# Shaping a nanobody against a GP-PDE domain-containing protein

Target, a GP-PDE domain-containing protein: MIKVTGHRGVKGLVPENTLAGFRKAVEIGCHGIELDVRLTSDGQLAVIHDATLDRTTNGKGAVIDRTMTELKTLNAGDGQTIPTLAEVFELLKGSPMNIQIELKGPDTEEPAAEVVREWGFEERVTFTSFFHHRVLRV

Starting nanobody: QVQLQESGGGLVQAGGSLRLSCAASAAIDSKYVMGWYRQAPGKERAAAAAAADEKRTHAADSVKGRFTISRDNAKNTVYLQMNSLKPEDTAVYYCAALRRFVPGLDYWGQGTQVTVSS

Modelled complex:
Amino acid sequence: MIKVTGHRGVKGLVPENTLAGFRKAVEIGCHGIELDVRLTSDGQLAVIHDATLDRTTNGKGAVIDRTMTELKTLNAGDGQTIPTLAEVFELLKGSPMNIQIELKGPDTEEPAAEVVREWGFEERVTFTSFFHHRVLRV
Amino acid sequence: QVQLQESGGGLVQAGGSLRLSCAASAAIDSKYVMGWYRQAPGKERAAAAAAADEKRTHAADSVKGRFTISRDNAKNTVYLQMNSLKPEDTAVYYCAALRRFVPGLDYWGQGTQVTVSS
Repeated sequence: MIKVTGHRGVKGLVPENTLAGFRKAVEIGCHGIELDVRLTSDGQLAVIHDATLDRTTNGKGAVIDRTMTELKTLNAGDGQTIPTLAEVFELLKGSPMNIQIELKGPDTEEPAAEVVREWGFEERVTFTSFFHHRVLRV
Repeated sequence: QVQLQESGGGLVQAGGSLRLSCAASAAIDSKYVMGWYRQAPGKERAAAAAAADEKRTHAADSVKGRFTISRDNAKNTVYLQMNSLKPEDTAVYYCAALRRFVPGLDYWGQGTQVTVSS
């Protein structure tokens, strides 16, 4: 069987990096997903690719300048909100899918590892980081 | 469940200062992001300041340099120091405790009125 990994969910069918997209990836039988995380101003992990809000949401400006509560007021496409990493994990807790997490921007490593440990997902998660040029395992 | 109790609100002259306190009924360690939110009449509730932990803090652009959040996890308390107050800072201020690592219950205080007179 050819492995299928949903990049940012199922881009093209639903908005990228949304719970709807990750839910769809589970429904169509993807072996894993890839998602991106960035730090919010209040130290939470938003699931979003760009450093700014402008391309994928009705908001503007930098992700790092907003609290997660502020980000939740935004439309990330089709009425979806920007998820937290924990919300994606809750969606996937009954699924065997592998999860690849790209750490975007500085200081994401420790918070992301803490979420992985809280959920017991160490065997399912692989971290990648453009800025560190290496794959991190939990 | 966590209960949050705000104190320190009141009436103050423009240019004055207030310090808000928020006491939590349970430990507010690194599993919670603590914040102060405000709601002016006829407006949506908006973030004023947030503290991810005792060191990582943020203040909204409209209050940056004037408001400082701090949290004391040993005392289960978060503070908002409000300096150089302006009439547009008039609002009900709410303390919030948000679960950092799991989806779940967010806790909000009942709010404390801050009124800044000219």

Every structure and binding outcome here comes from computation rather than experiment.

## CDR3 and the residues facing the target's S41–Q44 stretch

Q: Imagine mutating the starting nanobody, our current lead, with R100L/P103E. How would its affinity compare?

A: Predicted affinity is far lower. In the lead's CDR3, R100 hydrogen-bonds to the backbone of target G43, and P103 rests against target A86, E90 and W119. The variant has no reliable binding pose. A glutamate near target E90 may be repelled, but either mutation could be responsible.

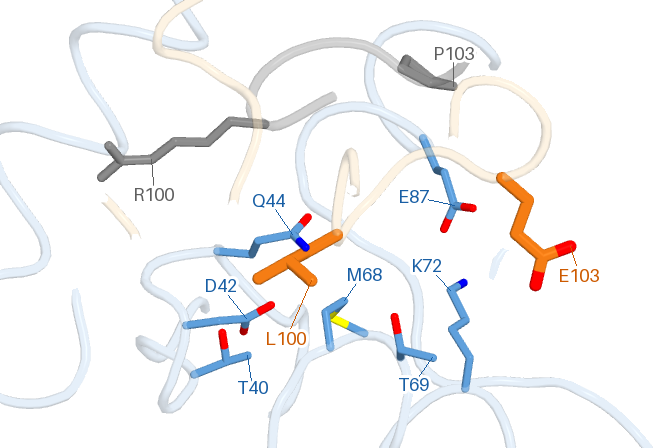
R100L/P103E overlaid on the lead's pose near target D42, Q44 and E87, with old side chains gray, new ones orange and target residues blue. Only one of the repeated predictions is pictured each time, with dashes for its possible hydrogen bonds; the description keeps to bonds found in a majority of the models.

Q: Is V33K/A52R/V102L affinity-enhancing, affinity-reducing or neutral?

A: Strongly affinity-reducing, as modelled. V33 in CDR1 sits against target D42 and Q44, A52 in CDR2 grazes target D42 and G43, and V102 in CDR3 meets target E118 and W119. Positive charges near an aspartate look attractive, yet no convincing complex forms, perhaps because two long side chains crowd that loop.

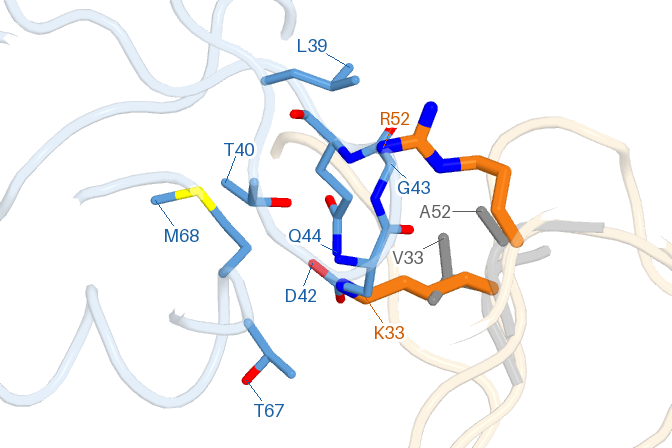
V33K/A52R overlaid on the lead's pose, beside target D42, G43 and Q44.

Q: Does A52Y/R100N/P103N compromise binding?

A: Yes, predicted binding suffers badly, and the pose becomes uncertain. Tyrosine adds bulk beside target D42 and G43. The asparagines lack arginine's reach and the rigid proline ring that lay against target W119, so CDR3 may lose its fit.

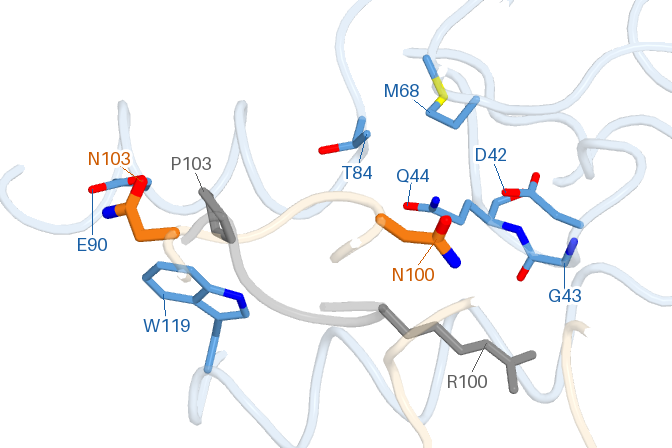
R100N/P103N superimposed on the lead's pose, with target G43, E90 and W119.

Q: Suppose a variant differs only by V33W/F101S. Where does its affinity land?

A: Predicted affinity is roughly unchanged, so the lead stays. The pose shifts, with W33 touching target G43 instead of D42 and Q44. S101 gives up target E114, keeps V115 and the backbone hydrogen bond to W119, and adds a hydrogen bond to target E118. Binder Y37 and L98 gain packing against target D42, while framework packing against target T69 and E70 disappears. Gains and losses appear to cancel.

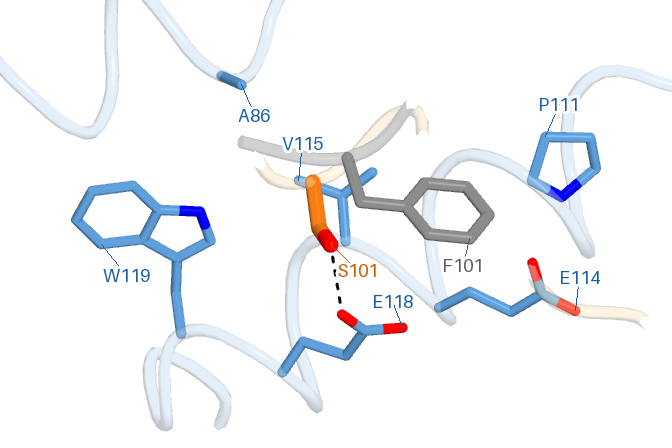
F101S among target E114, V115, E118 and W119.

## CDR2 position 58 and its companions

Q: How would you classify V33T/H58Y?

A: As sharply affinity-reducing in the prediction. Threonine adds a hydroxyl where valine met target D42 and Q44, and tyrosine enlarges the CDR2 ring that lay against target S41. Without a dependable pose, the contacts cannot tell us which matters.

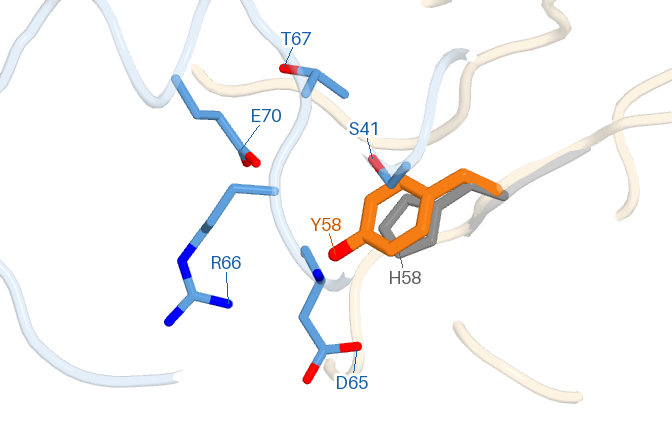
H58Y overlaid on the lead's pose near target S41, D65 and T67.

Q: Is binding compromised by V33T/H58Y/L98I?

A: Yes, modelled binding is far weaker than the lead's, again with no settled pose. L98 in CDR3 only brushes target Q44 and T69, and changing its branching does not rescue the other two mutations.

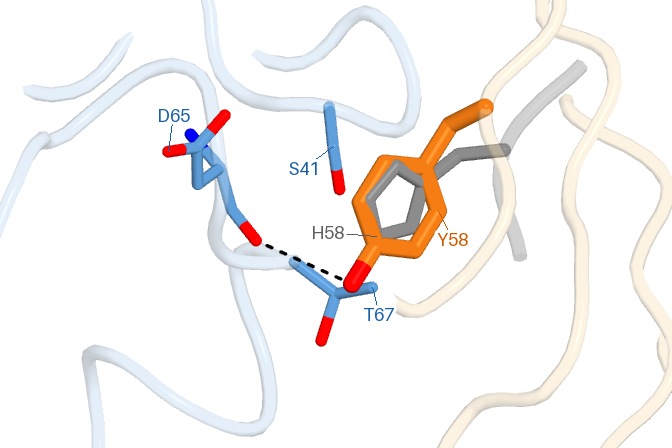
H58Y with target S41, D65 and T67.

Q: Picture the lead carrying H58Y/L98I/V102R. How does affinity compare?

A: It is predicted to be much lower, with no clear docking. Arginine replaces a compact valine against target E118 and W119. Every H58Y variant has fared poorly, suggesting that tyrosine fits badly beside target S41, although that mutation is never tested alone.

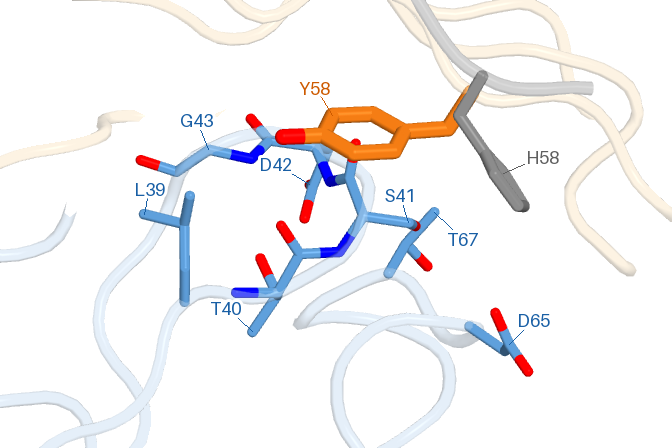
H58Y placed on the lead's pose, beside target S41, D42 and D65.

## The CDR3 tip and the target helices

Q: Is F101M/V102Y enhancing, reducing or neutral?

A: It greatly reduces computed affinity. The lead's F101 lies against target E114 and V115, and V102 against target E118 and W119. A flexible methionine next to a bulky tyrosine may disturb this fit, though no trustworthy pose shows how.

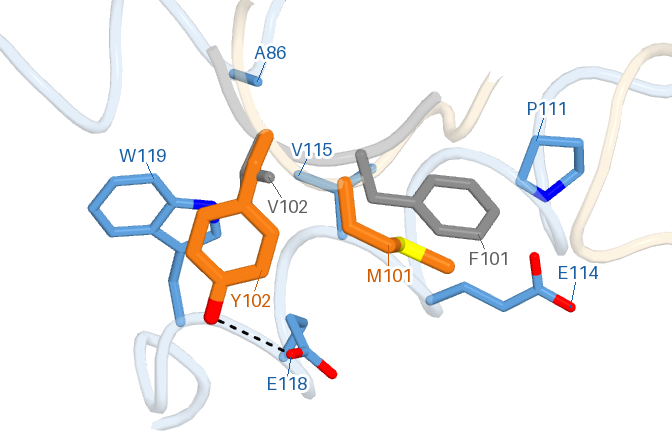
F101M/V102Y near target E114, V115, E118 and W119.

Q: Does F101P/V102L hurt binding?

A: Yes, severely in the model, which cannot place the variant reliably. Proline restricts the backbone just where F101 hydrogen-bonds to target W119, and leucine lengthens its neighbour. A distorted loop is a plausible cause.

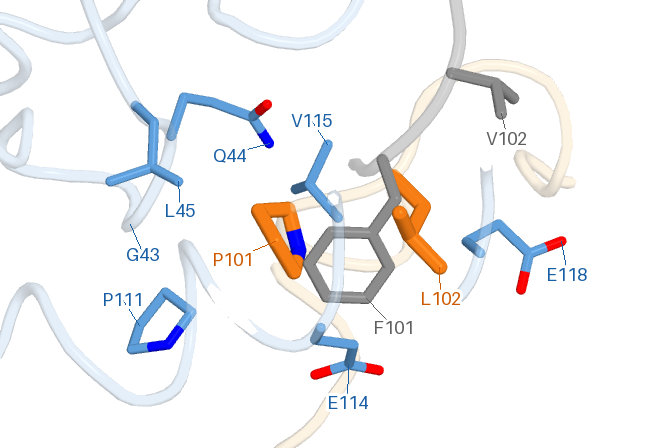
F101P/V102L with target E114, V115 and E118.

Q: What happens to affinity with H58F/F101Y/P103Y?

A: Predicted affinity falls steeply, and no firm pose emerges. Phenylalanine removes histidine's polar nitrogens beside target S41, Y101 adds a hydroxyl near target V115, and Y103 puts a large ring where proline met target A86, E90 and W119. Any of these could contribute.

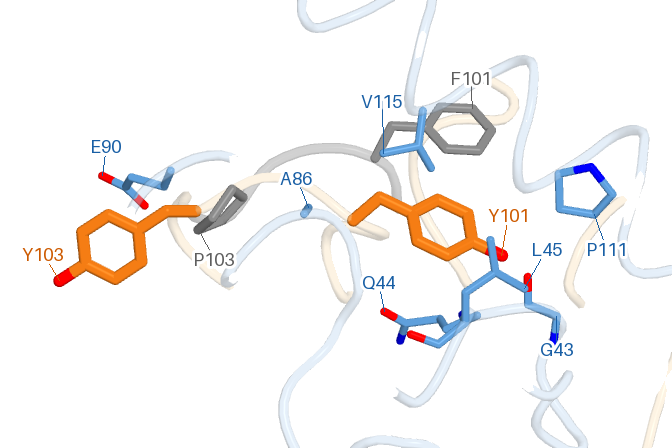
F101Y/P103Y overlaid on the lead's pose, with target A86, E90 and V115.

## CDR1, the CDR3 base and the interface rim

Q: Which class fits S30R/V33A/L98D: enhancing, reducing or neutral?

A: Strongly affinity-enhancing by prediction, and this variant becomes the current lead. S30 had no stable partner, whereas R30 forms a salt bridge with target E114. The smaller A33 still touches target D42 and Q44. D98 turns a glancing contact into a hydrogen bond with target Q44, despite the nearby negative charge of target D42. Binder H58 also gains a hydrogen bond to target D65, and R100 now leans on target Q44. The new polar pairings probably help, but no mutation can take sole credit.

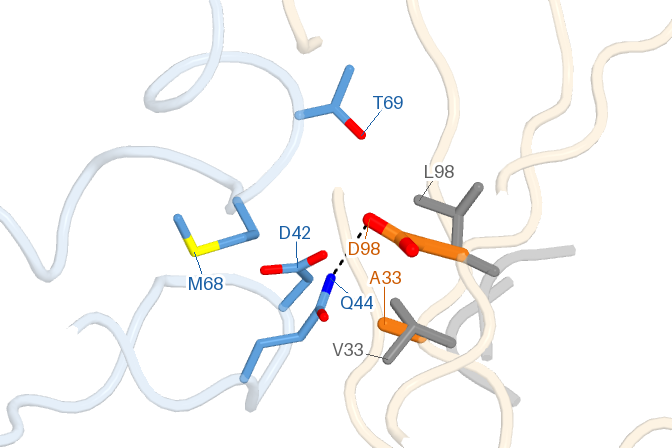
V33A/L98D beside target D42, Q44 and T69.

Q: Does R30Y/P103K compromise this lead's binding?

A: Yes, expected binding drops sharply, leaving no credible pose. Tyrosine cannot reproduce the salt bridge to target E114. Lysine might seem suited to target E87 and E90, but it sacrifices the proline ring that fits against them and target A86 and W119.

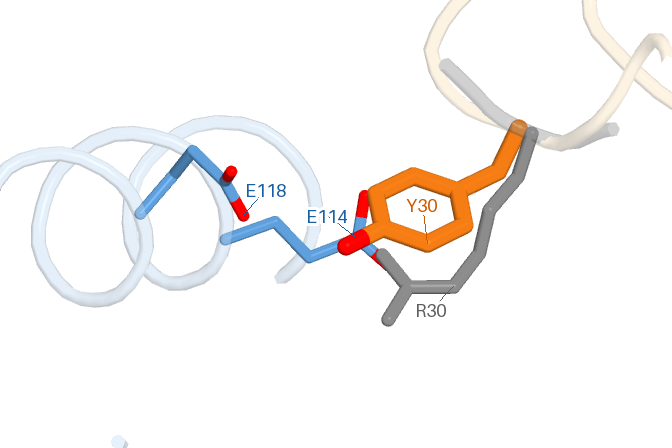
R30Y superimposed on the lead's pose, near target E114 and E118.

Q: Imagine changing only K55R/L105F. How would affinity compare?

A: Predicted affinity is much higher, making this the current lead. Neither position 55 in CDR2 nor 105 in CDR3 steadily touches the target, before or after. Elsewhere, binder V102 gains packing against target E118, R100 loses it against target Q44, and framework D61 approaches the like-charged target D65. These contacts do not explain the gain; an effect on loop shape is one possibility.

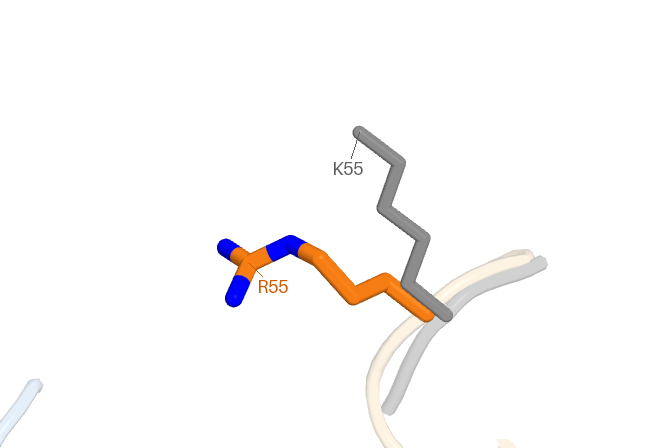
K55R, with no target residue close enough to be drawn.

## CDR2 and CDR3 across the binding face

Q: How should we classify R100N/F101N?

A: As heavily affinity-reducing in the model. R100 engages target G43, while F101 covers target E114, V115 and E118. Two short amides remove both a positive charge and a broad aromatic surface, which may be why no pose holds.

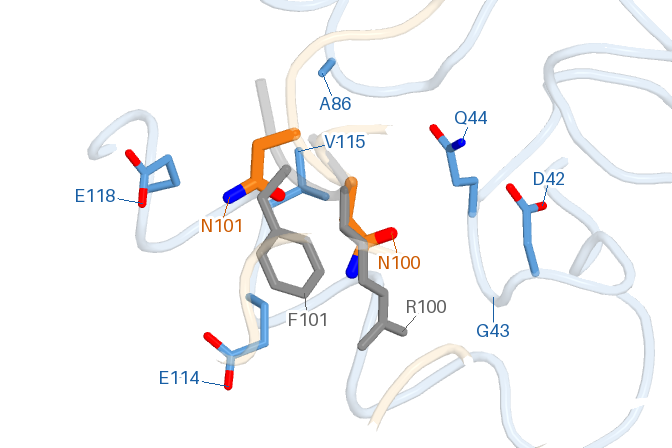
R100N/F101N overlaid on the lead's pose, with target G43, E114 and V115.

Q: Is binding impaired by A51R/A52Y?

A: Yes, predicted binding is far weaker, and placement is unreliable. Both CDR2 alanines only skim the target around D42. Light contact need not mean spare room: every variant with a large residue at position 52 does badly, though always alongside other mutations.

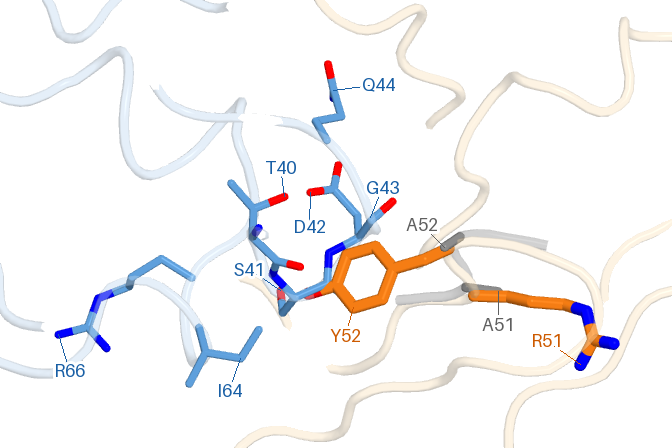
A51R/A52Y placed on the lead's pose, beside target S41, D42 and G43.

Q: Consider R30K/H58L/R100K. Is affinity higher, lower or comparable?

A: Much lower by computation, with no well-defined complex. The lysines preserve charge but lack arginine's broad hydrogen-bonding group for meeting target E114 and G43. Leucine cannot supply histidine's hydrogen bond to target D65. Their individual costs remain unresolved.

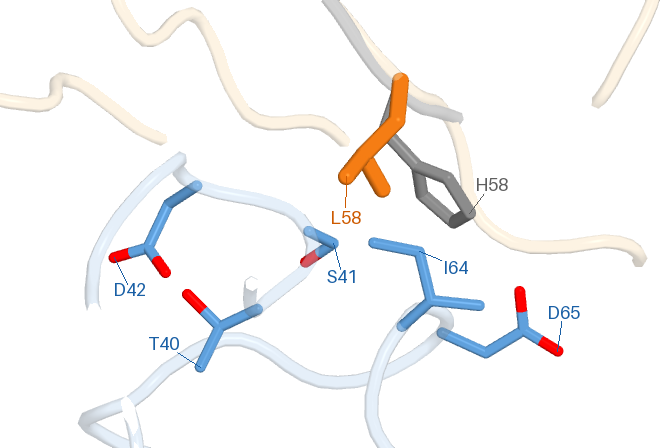
H58L overlaid on the lead's pose near target S41, I64 and D65.

Q: Is A52G/R56L/D106N enhancing, reducing or neutral?

A: Neutral in the prediction, so the lead is kept. G52 still grazes target D42 and G43. In CDR2, L56 trades a salt bridge with target D107 for packing against target L39 and D107. In CDR3, N106 gains a hydrogen bond to target T69. Binder R30 adds packing against target E114 but nears the positive target R117. The exchanges seem to balance.

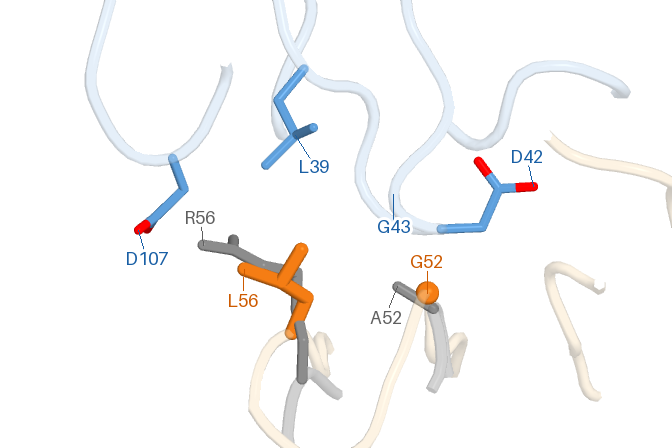
A52G/R56L with target L39, D42, G43 and D107.

Q: Does R99S/V102F/D106T compromise binding?

A: No, predicted binding is about the same, and the lead stands. S99, like the arginine, only brushes target Q44. F102 rests on target W119 rather than E118, and both T106 and binder D98 gain hydrogen bonds to target T69. Binder R100 swaps its hydrogen bond to target G43 for a salt bridge with target E114. Possibly offsetting the gains, binder H58 loses its hydrogen bond to target D65, and P103 slips off target W119.

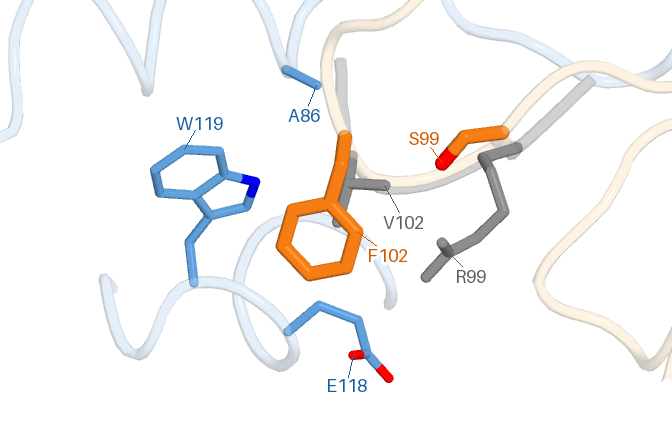
R99S/V102F with target A86, E118 and W119.

## The whole interface

The best design carries S30R/V33A/K55R/L98D/L105F and is predicted to bind far better than the start: QVQLQESGGGLVQAGGSLRLSCAASAAIDRKYAMGWYRQAPGKERAAAAAAADERRTHAADSVKGRFTISRDNAKNTVYLQMNSLKPEDTAVYYCAADRRFVPGFDYWGQGTQVTVSS

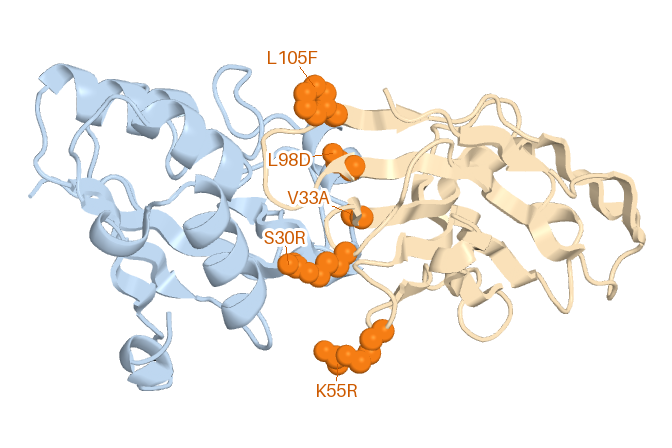
The final complex, with the target pale blue, the binder pale orange and side chains that differ from the start as orange spheres.

The predictions favor a binder that meets this acidic surface with well-placed polar groups: arginine at 30 for target E114, histidine at 58 for target S41 and D65, aspartate at 98 for target Q44, and arginine at 100 near target G43. Alanines at 33 and 50 sit against target D42, while framework Y37, A47 and W108 cover target T67, T69 and E70. R55 and F105 are favored together, without steady contact.

Against the target helices, the predictions favor the hydrophobic F101, V102 and P103, with a backbone hydrogen bond from position 101 to target W119. Serine at 101 and phenylalanine at 102 are each tolerated in one combination, as are leucine at 56 and asparagine or threonine at 106.

They disfavor replacing binder R30, H58, R100 or P103, and adding bulk at 51 and 52. Because those mutations always come with others, these are warnings about combinations rather than verdicts on single residues.